User: The target is sulfite reductase from an unclassified Thermopetrobacter, possibly one domain of it: MPTTIQHIIHPGATSDTPEFPDAPPEWSPAMAVERAKELGIEMTDEIREVIRVLQGAYRDEPEPPLRRLHDALEGRFAKQGGVKHLYAVFGRGPITAGCYLAGLQPPAGAVDQGFGSVA

The starting nanobody, numbered sequentially along its chain, is: QVQLVESGGGLVQAGGSLRLSCTASGYIYFIPIMAWYRQAPGKERELVAAITYGGSTNYADSVKGRFTISRDNTKNTVSLQMDSLKPEDTAVYYCNARVMSAGSTRPDDFWGQGTQVTVSS

Backbone model:
Amino acid sequence: MPTTIQHIIHPGATSDTPEFPDAPPEWSPAMAVERAKELGIEMTDEIREVIRVLQGAYRDEPEPPLRRLHDALEGRFAKQGGVKHLYAVFGRGPITAGCYLAGLQPPAGAVDQGFGSVA
Amino acid sequence: QVQLVESGGGLVQAGGSLRLSCTASGYIYFIPIMAWYRQAPGKERELVAAITYGGSTNYADSVKGRFTISRDNTKNTVSLQMDSLKPEDTAVYYCNARVMSAGSTRPDDFWGQGTQVTVSS
Repeated sequence: MPTTIQHIIHPGATSDTPEFPDAPPEWSPAMAVERAKELGIEMTDEIREVIRVLQGAYRDEPEPPLRRLHDALEGRFAKQGGVKHLYAVFGRGPITAGCYLAGLQPPAGAVDQGFGSVA
Repeated sequence: QVQLVESGGGLVQAGGSLRLSCTASGYIYFIPIMAWYRQAPGKERELVAAITYGGSTNYADSVKGRFTISRDNTKNTVSLQMDSLKPEDTAVYYCNARVMSAGSTRPDDFWGQGTQVTVSS
């Protein structure tokens, strides 16, 4: 049973991946890599940090509003140019894509319309 | 509720062409993966082709070079262009999508009802 313990552990259990302390149940780093490939995004250390920031925000508030996620990313990546920088890194709106990589439900109003301007 | 609606099936002579289409509707954030599966009588359902949001494709060996999957992310539509059809392609073709929708904390798989493709000799 390689990593099935993490897959079996229910909501509210402890983090099973030290790199991602706030990971939701059934999420794994391998899942994120696979999802990045689906979106045409290279999995980098910076994108792993985006995942950690988003998972942390959802641990603190289960249904965070779009503004909460925006502000969290803006603050963490301020030195790199904030959310504007992340648009370039993801090649699209970083919040919906980041939530997908992080195993999270995107907030209301964060609809991604392909090459559109949605978060 | 998310619904997948297929169209474009029918009867065609061997060597002919058909184009299948499937549109996803409902409250959808986005669709990471869309795919076509098929099931012939007495056989297990098999993947025919899949396409990711980013445009990466995967095809069953039996259809490579003859079938082309494509998608329109603005309309949430996936299409399967089927050329050089053979009697062995006769099956019910099912649209499948992995959808991020409202009210779910994880993507769910959705299926269409299927459309019959019959290729005669």

All structures and binding outcomes here come from computed models rather than measurements.

The first round is P32W in CDR1, where the binder's Pro32 rests against target Tyr100. What's the verdict?

Model: Unfavourable, with much weaker predicted binding, so the starting design remains the incumbent. The variant has no reliable bound structure. Tryptophan is probably too bulky for this spot.

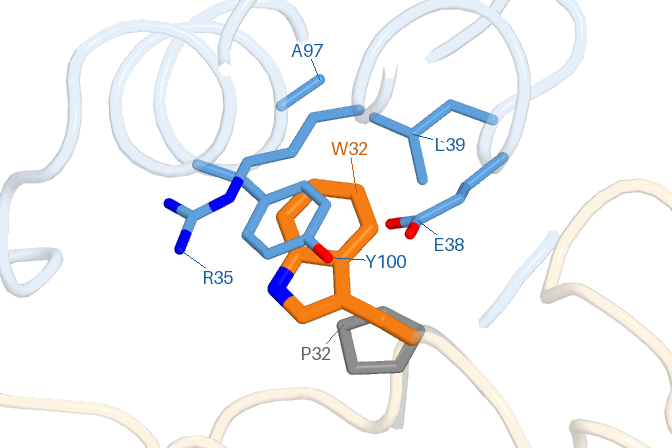
P32W laid onto the earlier pose, with the old side chain gray, the new one orange and target residues, including Glu38 and Tyr100, blue. The close-ups each come from a single predicted structure, whose polar contacts are dashed; the description keeps to bonds found in a majority of the models.

User: In CDR1, Tyr29 touches target Gln105, Pro106 and Val111. Where does Y29I land relative to the incumbent?

Model: On par in the predictions, and it is not kept. Isoleucine retains only target Pro106, and binder Arg98 loses its salt bridge to target Glu38. A smaller hydrophobic group seems adequate in this design.

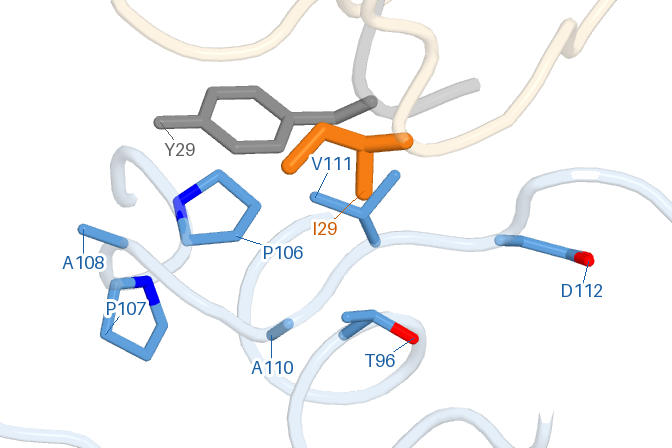
Y29I beside target Pro106 and Val111.

User: Thr52 in CDR2 lies against target Glu38 and hydrogen-bonds to its backbone. Does T52S hold on as well?

Model: No, it is predicted to hold on far less well, and its placement is uncertain. Serine keeps the hydroxyl, so threonine's methyl may supply packing or orient the hydrogen bond.

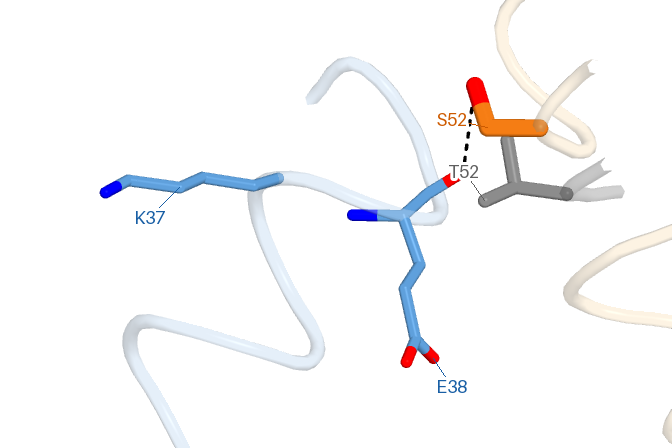
T52S beside target Lys37 and Glu38.

User: Its neighbour Tyr53 contacts target Leu39 and Arg92, hydrogen-bonding to the latter. Summarise the consequence of Y53A.

Model: Reduced predicted binding, with no dependable model of the complex. Alanine probably cannot replace either the ring's packing or the hydroxyl's bonding.

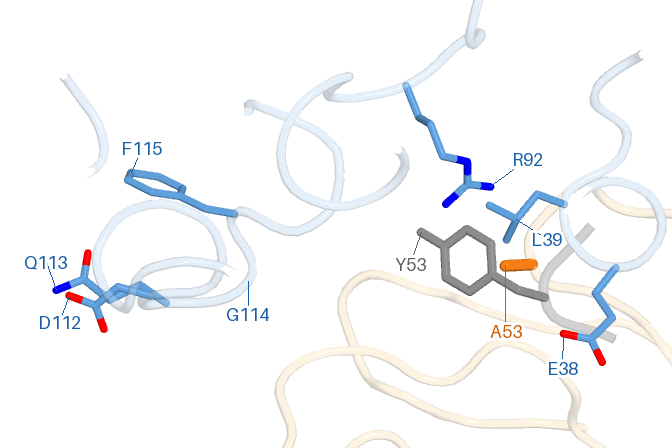
Y53A with target Leu39 and Arg92.

User: Ser104 in CDR3 hydrogen-bonds through its backbone to target Gln105. Classify S104Y as affinity-enhancing, affinity-reducing or neutral.

Model: Neutral, as computed, so the incumbent stays. Tyrosine only grazes target Gln105, suggesting that its ring finds little to settle against.

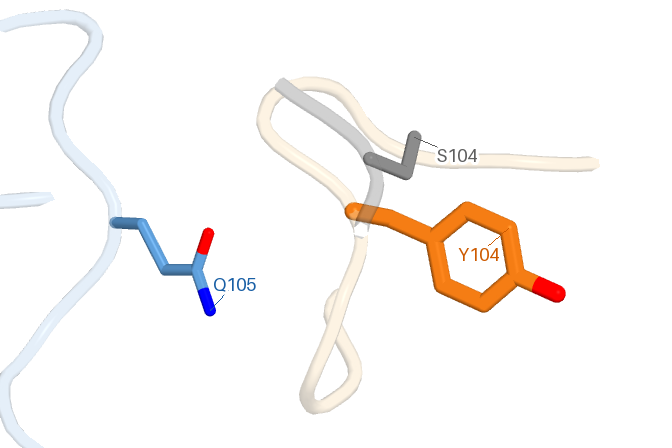
S104Y near target Gln105.

User: Thr105 in CDR3 just brushes target Gly103, Leu104 and Gln105. Does T105P give better affinity than the incumbent has?

Model: Yes, far better predicted affinity, and it becomes the incumbent. Proline itself hardly meets target Gln105. However, binder Tyr29 gains contacts with target Thr96 and Ala110, plus a hydrogen bond to the backbone of target Pro107, while binder Arg98 loses its salt bridge. Proline restricts backbone motion and may hold CDR3 in a shape that seats the neighbouring loop better.

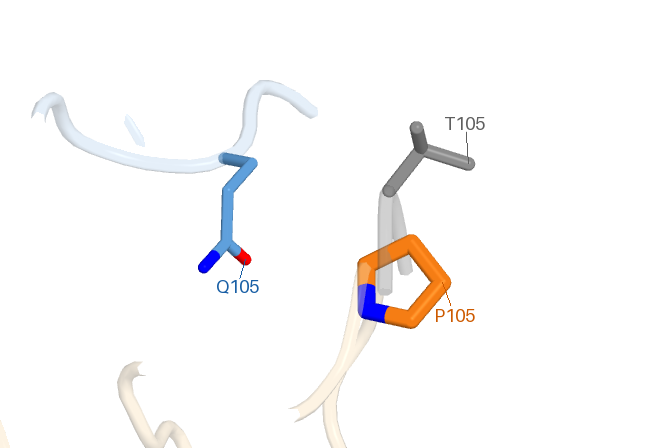
T105P near target Gln105.

User: With T105P carried forward, what's the verdict on P32R, replacing the proline against target Tyr100?

Model: Unfavourable, with far weaker computed binding. No trustworthy pose emerges. A long, charged side chain probably suits this compact contact poorly.

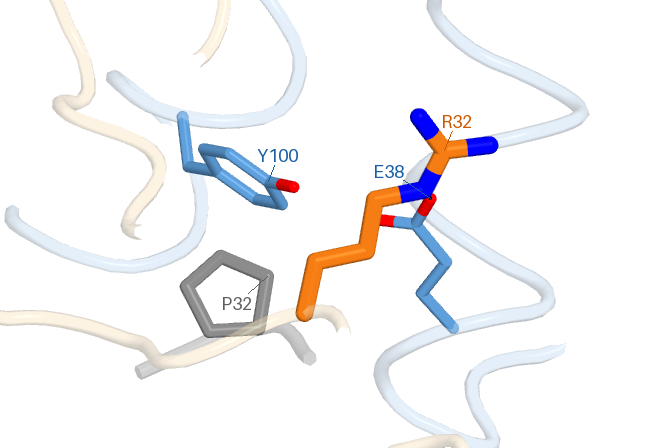
P32R with target Glu38 and Tyr100.

User: The binder's Pro107, in CDR3, also leans on target Tyr100. Where does P107L land?

Model: Below the incumbent in predicted binding. Leucine still reaches that tyrosine, but binder Phe30 loses target Thr96, and binder Ser101 loses its backbone hydrogen bond to target Gln105. The proline may therefore shape the loop as well as make contact.

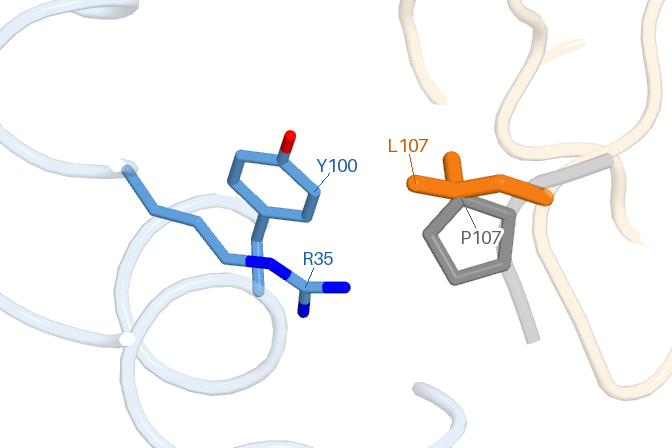
P107L with target Arg35 and Tyr100.

User: Back at binder Pro32, next to target Tyr100, does P32V hold on as well as the incumbent?

Model: No, it is expected to hold on less well. Valine touches target Glu38 and Tyr100, but binder Ile33 loses that glutamate, and binder Ser101 and Ser104 lose their backbone bonds to target Gln105. Being compact may make valine less disruptive than tryptophan or arginine, without reproducing proline's geometry.

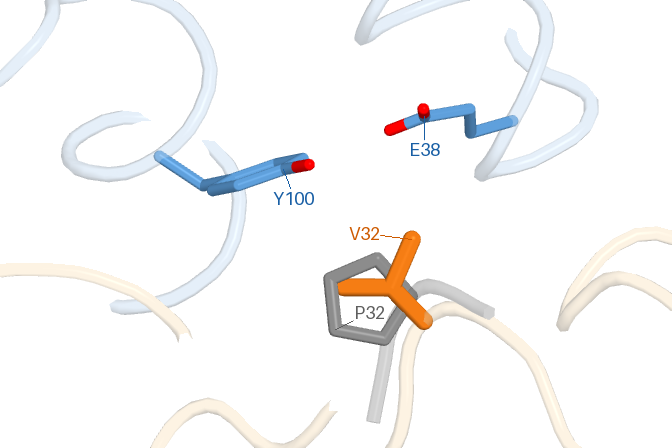
P32V with target Glu38 and Tyr100.

User: Met100 in CDR3 nestles against target Cys99, Tyr100 and Pro106. Summarise the consequence of M100Y.

Model: Greatly reduced predicted binding, and the variant cannot be placed with confidence. A rigid ring probably cannot follow the contour that flexible methionine fits.

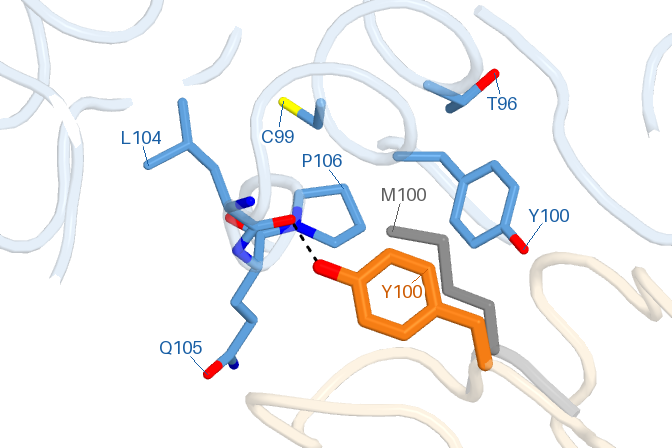
M100Y among target Cys99, Tyr100 and Pro106.

User: How would you classify S104P, at the serine whose backbone bonds to target Gln105?

Model: Strongly affinity-reducing in the predictions. The bond disappears and proline only skims that glutamine, although binder Tyr27 gains target Val111 and binder Arg98 regains its salt bridge. Proline lacks an amide hydrogen and constrains the backbone, either of which could hurt here.

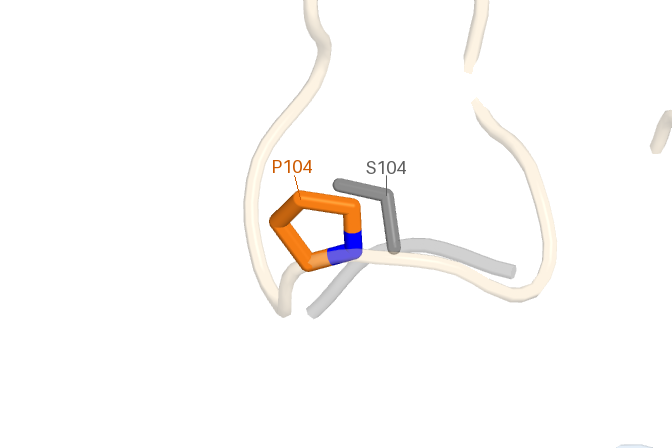
S104P, with the old binder laid onto the new pose.

User: Binder Tyr29 now touches target Thr96, Pro106 and Ala110 and bonds to the backbone of target Pro107. Does Y29R give better affinity?

Model: No, far poorer predicted affinity, with no well-defined bound arrangement. Arginine's charge is probably unwelcome on this largely nonpolar patch.

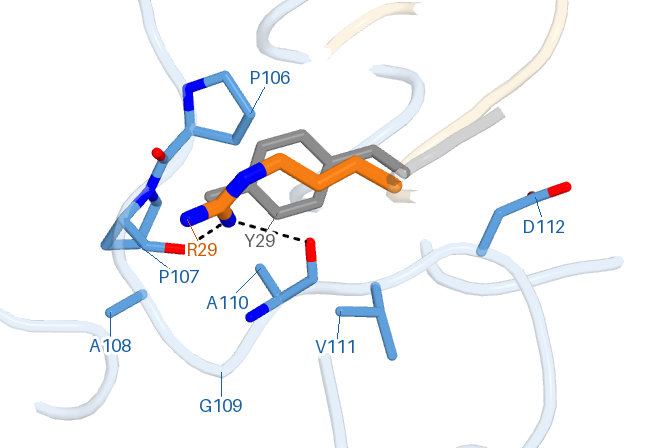
Y29R near target Pro106, Pro107 and Ala110.

User: Gly54 in CDR2 shares a backbone-to-backbone hydrogen bond with target Glu38. What's the verdict on G54S?

Model: Unfavourable, with weaker modelled binding. Serine keeps that bond, adds another to the same backbone and touches target Leu39, while binder Tyr27 gains target Val111. These contacts do not explain the decline. The turn may need a conformation that glycine adopts more easily.

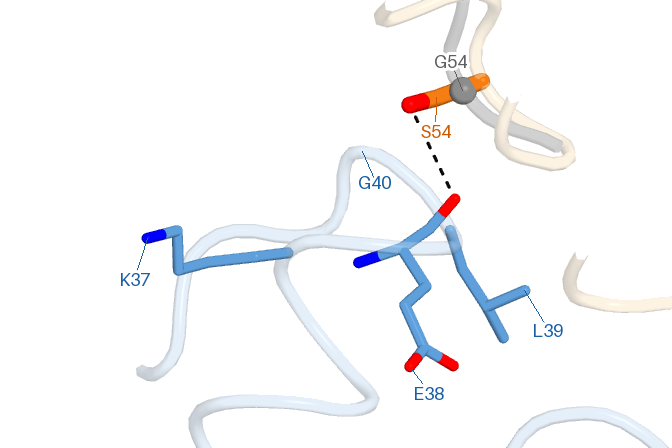
G54S beside target Glu38 and Leu39.

User: Binder Pro105 makes only glancing contact with target Gln105. Where does P105S land?

Model: Below the incumbent, by prediction. Serine has similarly little contact, but binder Tyr29 loses its bond to target Pro107, and binder Ser101 and Ser104 lose theirs to target Gln105. This fits the idea that proline acts through loop shape.

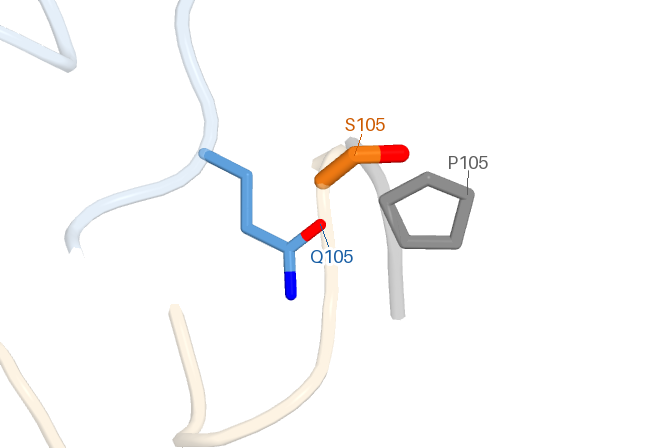
P105S near target Gln105.

User: Y29G removes the ring lying against target Thr96, Pro106 and Ala110. Does the variant hold on as well?

Model: No, its predicted hold is far weaker, and its position is unresolved. Glycine offers no side chain to cover the patch and may also loosen CDR1.

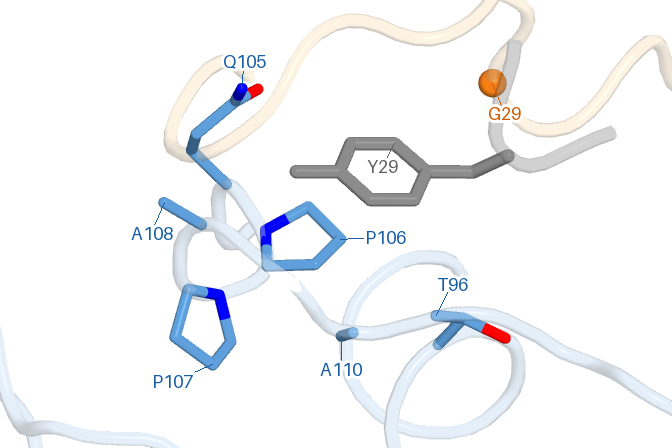
Y29G laid onto the earlier pose, near target Thr96, Pro106 and Ala110.

User: Summarise the consequence of M100I, at the methionine touching target Cys99, Tyr100 and Pro106.

Model: Sharply reduced computed binding. Isoleucine keeps target Tyr100 and Pro106 but misses Cys99, and binder Ser101 loses its bond to target Gln105. Hydrophobicity alone seems insufficient, so methionine's unbranched reach probably matters.

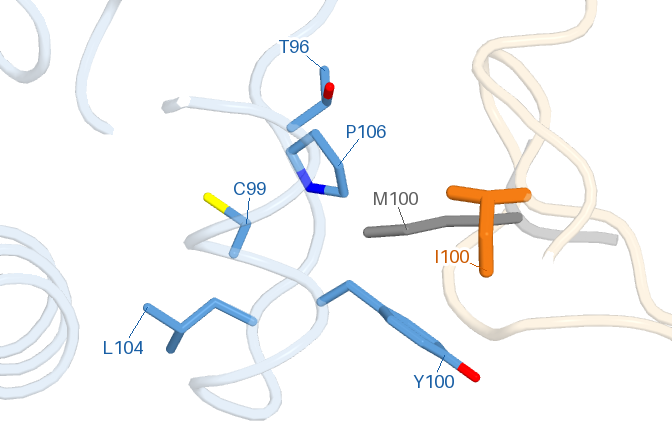
M100I among target Cys99, Tyr100 and Pro106.

User: Phe30 in CDR1 sits among target Leu39, Arg92, Thr96 and Tyr100. Classify F30T.

Model: Strongly affinity-reducing, as modelled, with no credible pose to inspect. Threonine is probably too short and polar to fill this site.

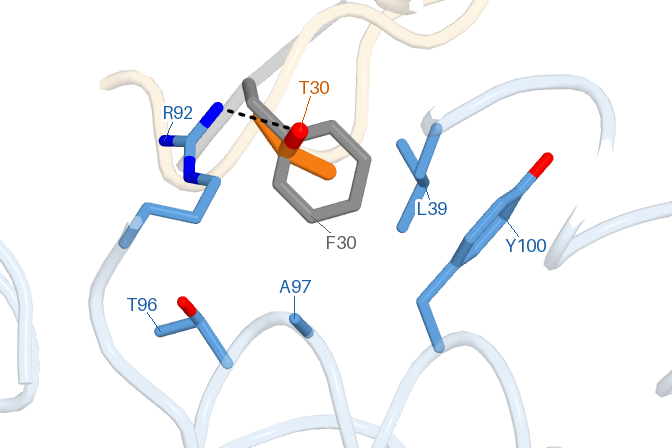
F30T among target Leu39, Arg92, Thr96 and Tyr100.

User: Does Y29W improve affinity, replacing the tyrosine that covers target Thr96, Pro106 and Ala110 and bonds to target Pro107?

Model: No, predicted affinity is much poorer, and the new contacts cannot be read reliably. Tryptophan may be too broad, and it lacks tyrosine's hydroxyl.

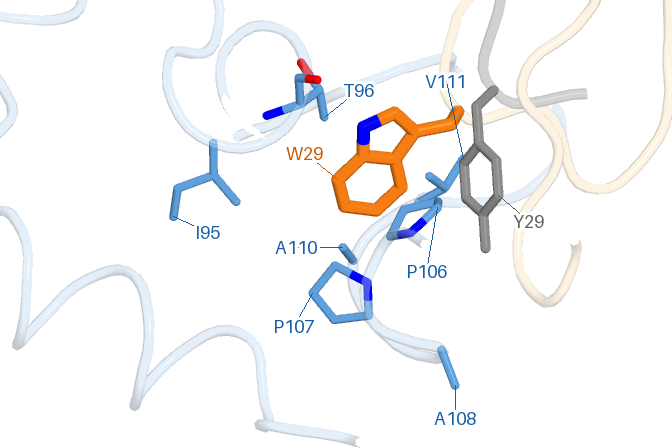
Y29W near target Thr96, Pro106, Pro107 and Ala110.

User: What's the verdict on F30L, at the phenylalanine contacting target Leu39, Arg92, Thr96 and Tyr100?

Model: Favourable: predicted binding improves greatly, making this the incumbent. Leucine keeps only target Leu39 and Tyr100, but binder Tyr29 gains a hydrogen bond from its backbone to target Arg92, and binder Met100 reaches target Thr96. Leucine probably preserves the hydrophobic packing that threonine cannot, while leaving its neighbours more room than phenylalanine does.

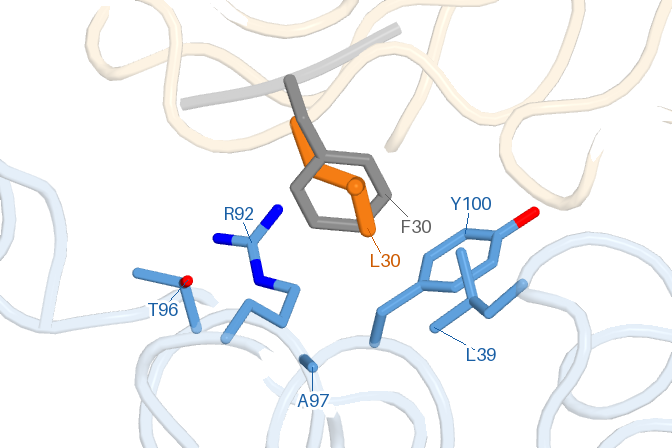
F30L among target Leu39, Arg92, Thr96 and Tyr100.

User: Which design ranks highest overall, and what does this target want from a binder?

Model: The highest is F30L/T105P, predicted to bind far better than the start and modelled with a confident interface: QVQLVESGGGLVQAGGSLRLSCTASGYIYLIPIMAWYRQAPGKERELVAAITYGGSTNYADSVKGRFTISRDNTKNTVSLQMDSLKPEDTAVYYCNARVMSAGSPRPDDFWGQGTQVTVSS

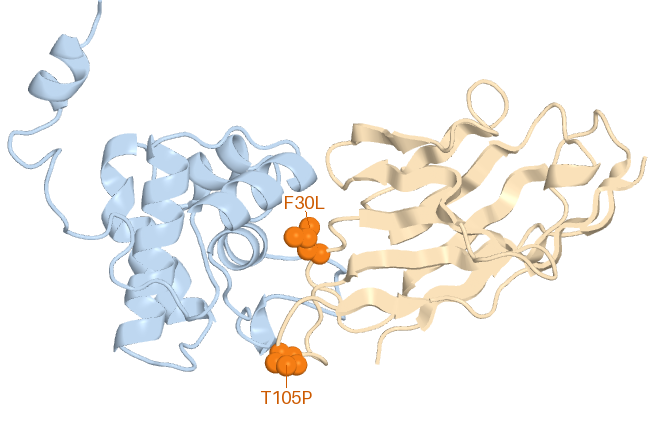
The final complex, with the target pale blue, the binder pale orange and the F30L/T105P side chains as orange spheres.

The predictions favour closely fitted nonpolar side chains around target Tyr100: the binder's medium-sized Leu30, compact Pro32 and Pro107, and flexible Met100. Binder Tyr29 covers the patch around target Pro106 and bonds to the adjacent backbone. Isoleucine matches it in the starting design, but is untested alongside the retained edits.

At target Glu38, Leu39 and Arg92, they favour CDR2's combination of branched Thr52, aromatic Tyr53 and minimal Gly54, all making hydrogen bonds. In CDR3 they favour proline at 105, probably to position the backbones of Ser101 and Ser104 against target Gln105. Binder Arg98's salt bridge appears dispensable.

On the binder, the predictions argue against bulk or charge at 32, tyrosine or isoleucine at 100, a small polar residue at 30, and glycine, arginine or tryptophan at 29. They also disfavour trimming 52 or 53, adding serine at 54, replacing the CDR3 prolines at 105 and 107, and placing proline at 104.